# Substitutions in a minibinder against a bacterial nucleotidyltransferase substrate binding protein

The target was a bacterial nucleotidyltransferase substrate binding protein of the TIGR01987 family.

Target sequence: MENLDVRWKQRFDNFKKAFAQLDKAVLQGDFNELERQGLIKSFEYTYELAWNTMRDFLIQKWNVDLMGSKDTIRLAFNLSLIDDGEVWMEMVKSRNLTSHTYNMETASFVENDIERKYHLAFKKLIARFDSEE

Starting binder sequence: STEEWAQEIIEQLLAEAASEDAAAENRAIEERLEEIAEAEGVSEEGLNVIVALVLALERFRRGNPEGEDLDDFEDNILFPLQEAFFDHAAKRRQ

Predicted complex (target, then binder):
Amino acid sequence: MENLDVRWKQRFDNFKKAFAQLDKAVLQGDFNELERQGLIKSFEYTYELAWNTMRDFLIQKWNVDLMGSKDTIRLAFNLSLIDDGEVWMEMVKSRNLTSHTYNMETASFVENDIERKYHLAFKKLIARFDSEE
Amino acid sequence: STEEWAQEIIEQLLAEAASEDAAAENRAIEERLEEIAEAEGVSEEGLNVIVALVLALERFRRGNPEGEDLDDFEDNILFPLQEAFFDHAAKRRQ
């Protein structure tokens, strides 16, 4: 039987690994359209790891039953695990917009939001989780 | 080479699709990415890495593989593809 404390920490390690790659990309910038598709998929992966780390952490700490990303984000905001709940809700929308389309205009908007808002939100969450270890 | 390794991963992902719907979706994704590459005039160098990365992440989102196989998939496929993708993007800028 998996220890709940180990579970969120293992997922957090993978979240940090995925974010490290995304962080490198944001610092480089200047993506062509094909590369932009790769960046967006990397964002989607990082986002999935991030909200599941939140979920595993909240389950362990508060003994709650969380089913999806929106409920997890809402609880994280209410408990001050995050302070930028609106940005996280925008990530939900961006992930949904990109999941079934490879539209160049959509990709451009999402890339801008990754660089301006989502990257910072991931950084802040990592710092918050690092303080919990 | 990195391109040859990425091509092998593409072939593996296309062959291992869990359903006919997943297989059709993978083919559509590959075709769409090729269209984007042609429209942008992007050289074929690096295309395989990006296609492989996108296909691997779609498989991850479908929840395949699971458990210990998921750990192996991340360590052996996803993380190396992410690294190769970002290394390719960095080289293009030089």
């Amino acid at each position: 039987m998996e220890n709940l404390d180990v579970r969120w920490k293992q997922r957090f390690d993978n979240f940090k690994k995925a974010f490290a790659q995304l962080d490198k990309a944001v610092l480089q910038g200047d993506f062509n359209e094909l590369e932009r598709q790769g960046l967006i998929k990397s964002f989607e992966y990082t986002y999935e790891l991030a909200w599941n780390t939140m979920r595993d952490f909240l389950i362990q700490k508060w003994n709650v039953d969380l089913m999806g990303s929106k409920d997890t984000i809402r609880l994280a905001f209410n408990l001050s695990l995050i302070d930028d709940g609106e940005v996280w809700m925008e990530m939900v929308k961006s992930r949904n917009l990109t999941s079934h389309t490879y539209n160049m205009e959509t990709a451009s908007f999402v890339e801008n939001d990754i660089e301006r808002k989502y990257h910072l939100a991931f950084k802040k969450l990592i710092a918050r989780f690092d303080s919990e270890e | 080479s990195t391109e040859e390794w990425a091509q092998e991963i593409i072939e593996q992902l296309l062959a291992e699709a869990a359903s006919e719907d997943a297989a059709a979706e993978n083919r559509a994704i590959e075709e769409r990415l090729e269209e984007i590459a042609e429209a942008e005039g992007v050289s074929e160098e690096g295309l395989n890495v990006i296609v492989a990365l996108v296909l691997a992440l779609e498989r991850f989102r479908r929840g395949n593989p699971e458990g210990e196989d998921l750990d192996d998939f991340e360590d052996n496929i996803l993380f190396p593809l992410q690294e190769a993708f970002f290394d390719h993007a960095a080289k293009r800028r030089q």

All structures and binding effects described here came from computation, not from measurement.

## Trial 1: F79->M

Methionine replaced F79 in binder helix 4, which lay against target N14, K17, A18 and Y45. Predicted binding was essentially unchanged, and the starting sequence remained the working design. M79 reached all of these except A18, suggesting that a flexible hydrophobic chain could stand in for the ring.

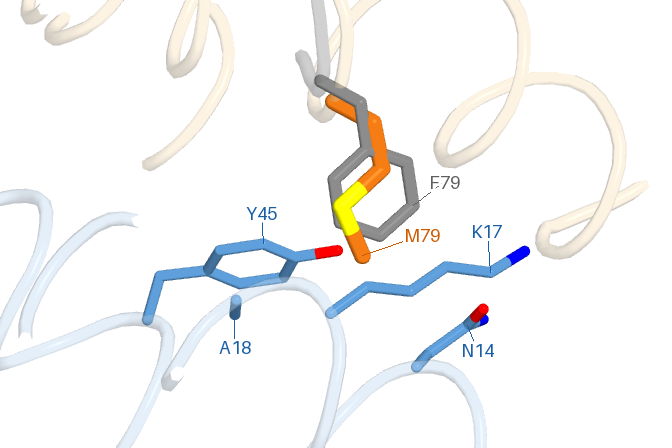
F79->M beside target N14, K17, A18 and Y45, with the old side chain gray, the new one orange and target residues blue. Here and below, any dashes link polar atoms that lie close in one sampled model; the text goes by what most predictions agree on, which may be fewer bonds.

## Trial 2: I29->F + A89->Y

In binder helix 2, I29 rested on target Y102, while A89 in helix 4 only grazed target Q28, F31 and E35. Making both aromatic was predicted to weaken binding greatly, and the pair was dropped. F29 still met Y102, and Y89 gained packing and a hydrogen bond to the target G29 backbone, but binder R32, I36 and L47 lost contacts. Either larger ring may have shifted the binder.

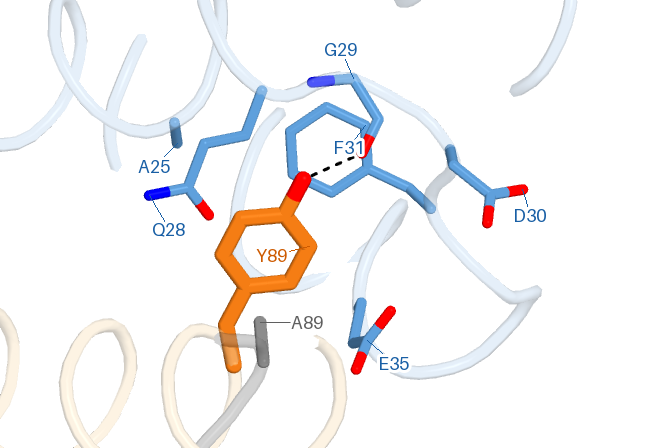
A89->Y among target A25, Q28, G29, F31 and E35.

## Trial 3: E83->Q

This substitution removed the charge from helix 4 residue E83, which had little contact with target Q21. The variant was about as likely to bind, by the model, and was not kept. Q83 hydrogen-bonded to Q21, but binder Q82 lost its bond to target S42, perhaps cancelling the gain.

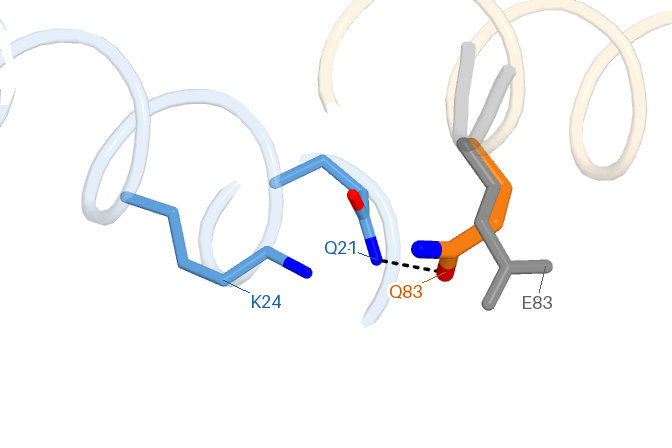
E83->Q near target Q21 and K24.

## Trial 4: L53->G + R92->Y

L53 in binder helix 3 brushed target G38, while R92 in helix 4 formed a salt bridge with target E35 and a hydrogen bond to the D30 backbone. By the model, the double variant was far less likely to bind, and it was discarded. It could not be placed reliably on the target. Glycine may have destabilized the helix, and tyrosine cannot form a salt bridge, but the two effects were not separated.

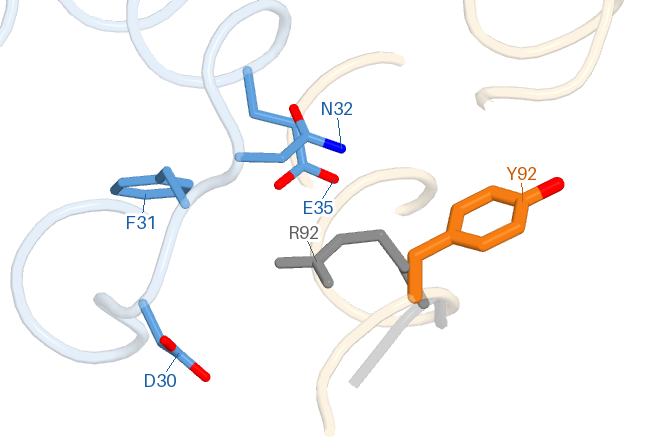
R92->Y with target D30, F31, N32 and E35.

## Trial 5: D75->N

D75 in binder helix 4 formed a salt bridge with target K17. Its neutral counterpart left predicted binding about level, so aspartate stayed. N75 only skimmed target N14 and K17, while binder D71 gained a hydrogen bond to N14. The salt bridge appeared dispensable.

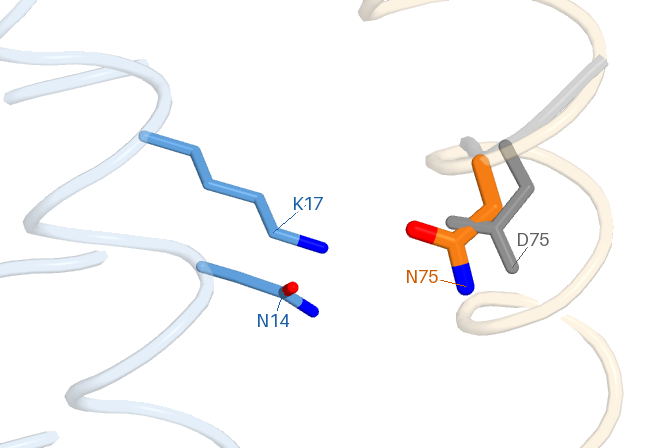
D75->N beside target N14 and K17.

## Trial 6: R32->A + F79->D

Binder R32, in helix 2, lay on target Y102 and hydrogen-bonded to its backbone, while F79 covered target N14, K17, A18 and Y45. Together the substitutions were predicted to weaken binding, and neither was retained. A32 touched Y102 without the bond, and D79 exchanged its packing for a hydrogen bond to Y45. Either loss could have been responsible, as could the cost of partly burying a charge.

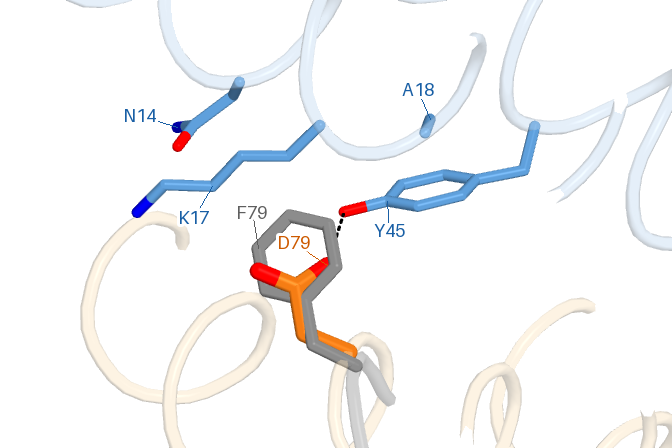
F79->D among target N14, K17, A18 and Y45.

## Trial 7: V54->Q

Glutamine replaced V54, which sat in binder helix 3 against target K41 and Y102. The model rated this variant less likely to bind, so valine remained. Q54 reached only K41, and binder I29 and R32 also lost interactions with Y102. The longer polar chain probably disturbed the fit around that tyrosine.

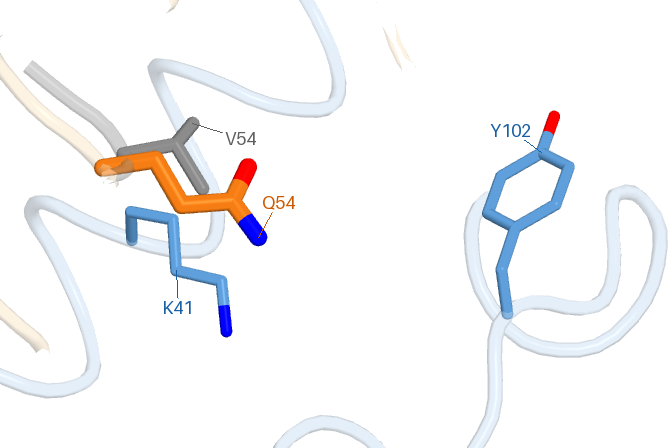
V54->Q with target K41 and Y102.

## Trial 8: L78->I

L78 in binder helix 4, which leaned on target Y45, was exchanged for its isomer. The substitution was predicted to strengthen binding and entered the working design. I78 still met Y45, while contacts elsewhere were both gained and lost. Branching nearer the backbone may have fitted better, but the contacts offered no clear explanation.

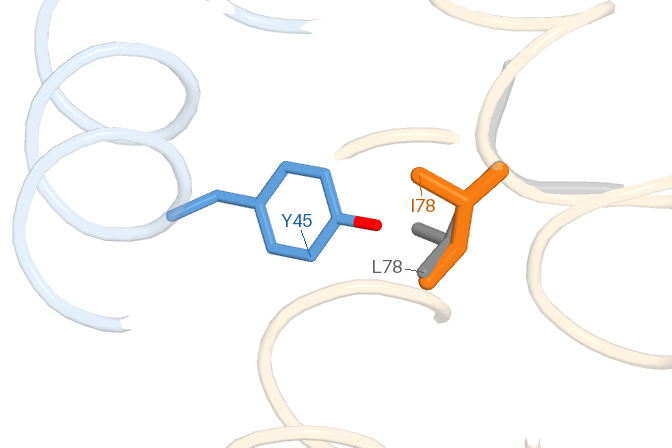
L78->I against target Y45.

## Trial 9: R61->E

R61 in binder helix 3 held a positive charge near target R95. Reversing that charge made little difference to predicted binding and was not carried forward. E61 formed salt bridges with target K41 and R95 but approached the acidic E44. On this mixed surface, one repulsion seemed to replace another.

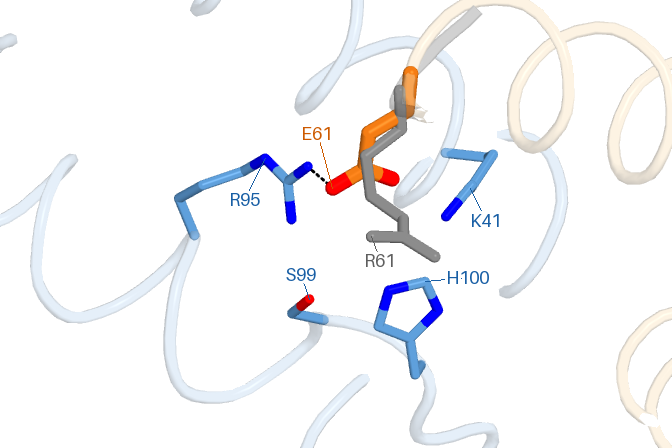
R61->E near target K41, R95, S99 and H100.

## Trial 10: I50->T

The smaller, polar threonine replaced helix 3 residue I50, which contacted target L34 and E35. This variant was more likely to bind, by the model, and became the working design. T50 touched only L34, and binder E40 gained hydrogen bonds to the backbone of target E33 and L34. Less hydrophobic bulk beside the charged E35 may have let the helices settle together.

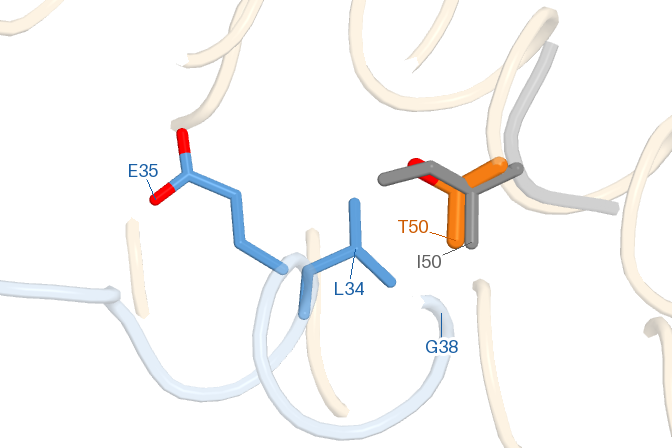
I50->T beside target L34, E35 and G38.

## Trial 11: E40->P

Besides making those backbone bonds, E40 in binder helix 2 lay against target N32 and E33. Proline was predicted neither to strengthen nor to weaken binding appreciably, and was not adopted. P40 had no consistent target contact, though binder L47 regained target L34. The E40 bonds therefore seemed an unlikely sole explanation for the previous gain.

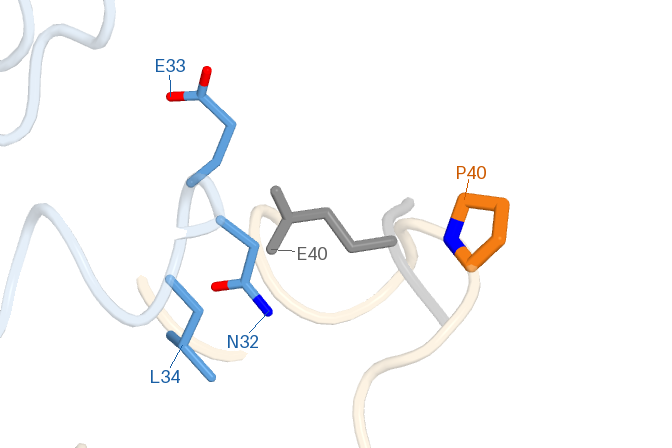
E40->P near target N32, E33 and L34.

## Trial 12: F85->L + F86->Y

In binder helix 4, F85 covered target E35 and G38, and F86 met target Q21, A25, L39 and S42. Modelled binding hardly moved, and both phenylalanines stayed. L85 kept the same partners, whereas Y86 traded L39 and S42 for target K24, F31 and a hydrogen bond to the Q21 backbone. Both replacements apparently preserved enough hydrophobic bulk.

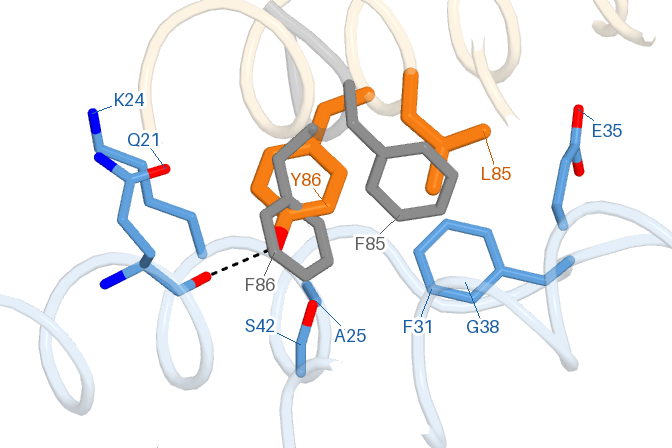
F85->L + F86->Y with target Q21, K24, A25, F31, E35 and G38.

## Trial 13: Q82->F

Q82 in binder helix 4 now touched target Q21 and Y45. With phenylalanine there, the design was about equally likely to bind, by the model, and glutamine was retained. F82 also reached target A18 and S42, so broader contact alone did not appear sufficient.

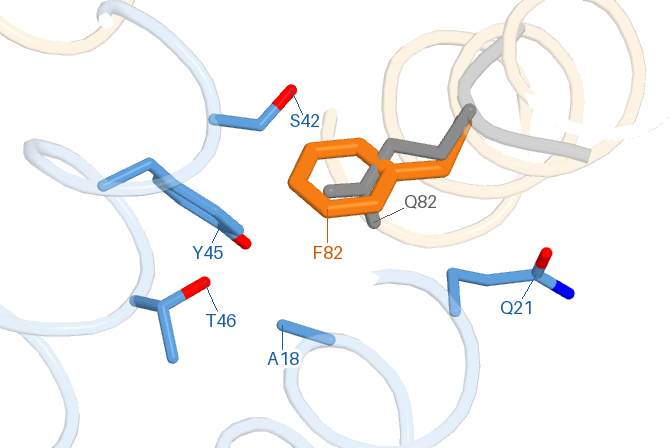
Q82->F among target A18, Q21, S42 and Y45.

## Trial 14: F79->H

Histidine took the place of binder F79, then resting on target N14, K17 and Y45. Predicted binding held steady, leaving the working design unchanged. H79 hydrogen-bonded to N14 and still lay against K17 and Y45, suggesting that polarity was tolerated when packing survived.

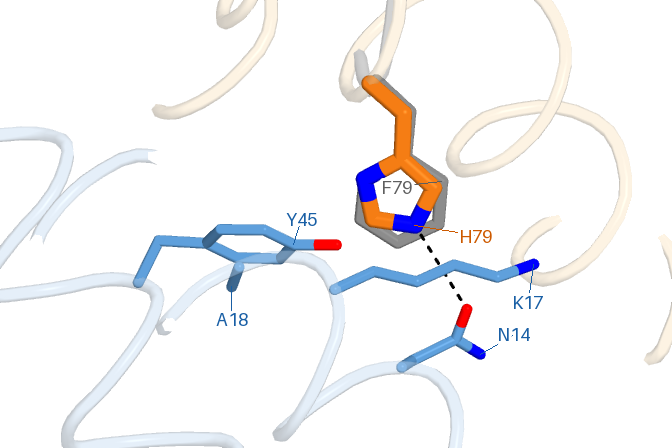
F79->H beside target N14, K17, A18 and Y45.

## Trial 15: R61->F + Q82->M

Hydrophobic residues replaced binder R61, near the like-charged target R95, and binder Q82, against target Q21 and Y45. The pair was predicted to strengthen binding and joined the working design. F61 spread across target K41, E44, Y45, E48 and R95, while M82 added target A18. The ring plausibly covered the tyrosine and the carbon stems of the charged residues without repulsion, although neither substitution was tested alone.

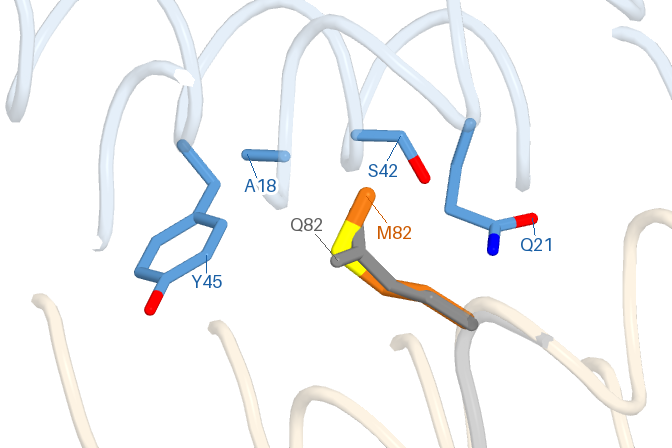
Q82->M among target A18, Q21, S42 and Y45.

## Trial 16: R32->F

Binder R32 still rested on target Y102 and bonded to its backbone. The model found phenylalanine there about as likely to support binding, and arginine stayed. F32 contacted target Q37, Y102 and N103, so wider packing may have offset the missing hydrogen bond.

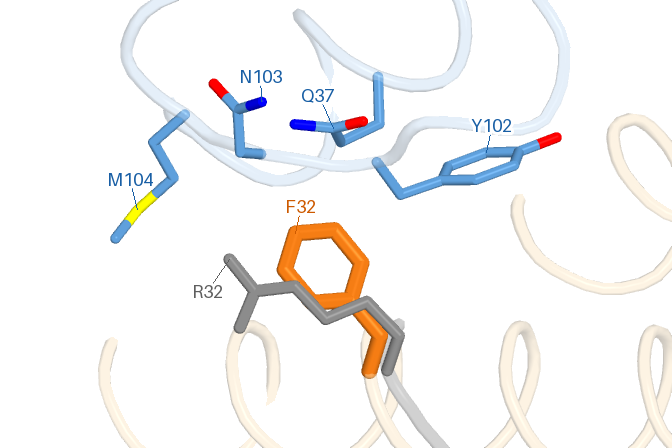
R32->F with target Q37, Y102, N103 and M104.

## Trial 17: E58->F + F86->I

E58 in binder helix 3 formed a salt bridge with target K41 and a hydrogen bond with Y102, despite the nearby acidic E44. Binder F86 lay among target Q21, A25, L39 and S42. Replacing both was predicted to weaken binding, and the pair was rejected. F58 merely rested on K41, and I86 reached only target K24 and A25. Lost polar bonds, shallower packing or both may have accounted for the decline.

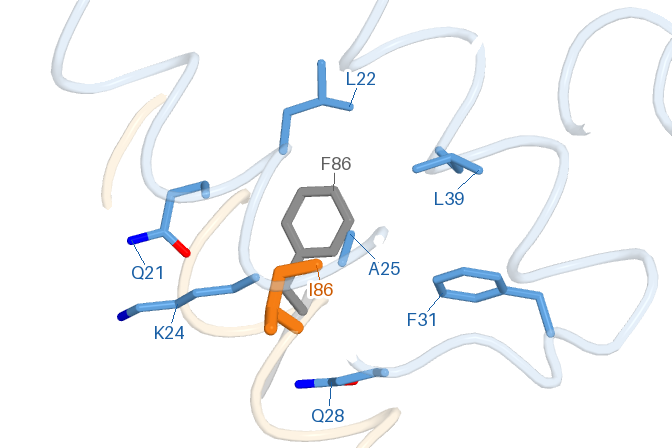
F86->I near target Q21, K24, A25 and L39.

## The final design and the target's preferences

The best design carried I50->T + R61->F + L78->I + Q82->M and was, by the model, far more likely to bind than the start. Its interface was predicted with confidence.

Final binder sequence: STEEWAQEIIEQLLAEAASEDAAAENRAIEERLEEIAEAEGVSEEGLNVTVALVLALERFFRGNPEGEDLDDFEDNIIFPLMEAFFDHAAKRRQ

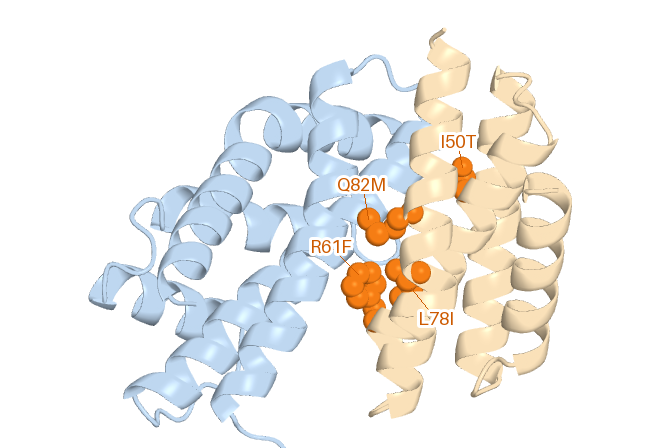
The final complex, with the target pale blue, the binder pale orange and side chains differing from the start as orange spheres.

The predictions favored hydrophobic cover around target Y45, supplied by binder L57, F60, F61, I78, F79 and M82. Isoleucine was preferred to leucine at 78, and F61 and M82 were favored as a pair. Position 79 accepted methionine or histidine, both of which maintained packing. Near target K41 and Y102, the predictions supported keeping the binder's compact V54 and probably its acidic E58. Beside target L34, they preferred threonine to isoleucine at binder position 50. Further along helix 4, the favored design held bulky hydrophobic residues at 85 and 86, the latter aromatic, and paired R92 with target E35.

Adjusting the charged binder positions 40, 75 and 83 changed little. The predictions argued against glutamine at 54 and against four paired changes: aromatic bulk at 29 and 89, glycine at 53 with tyrosine at 92, alanine at 32 with aspartate at 79, and phenylalanine at 58 with isoleucine at 86.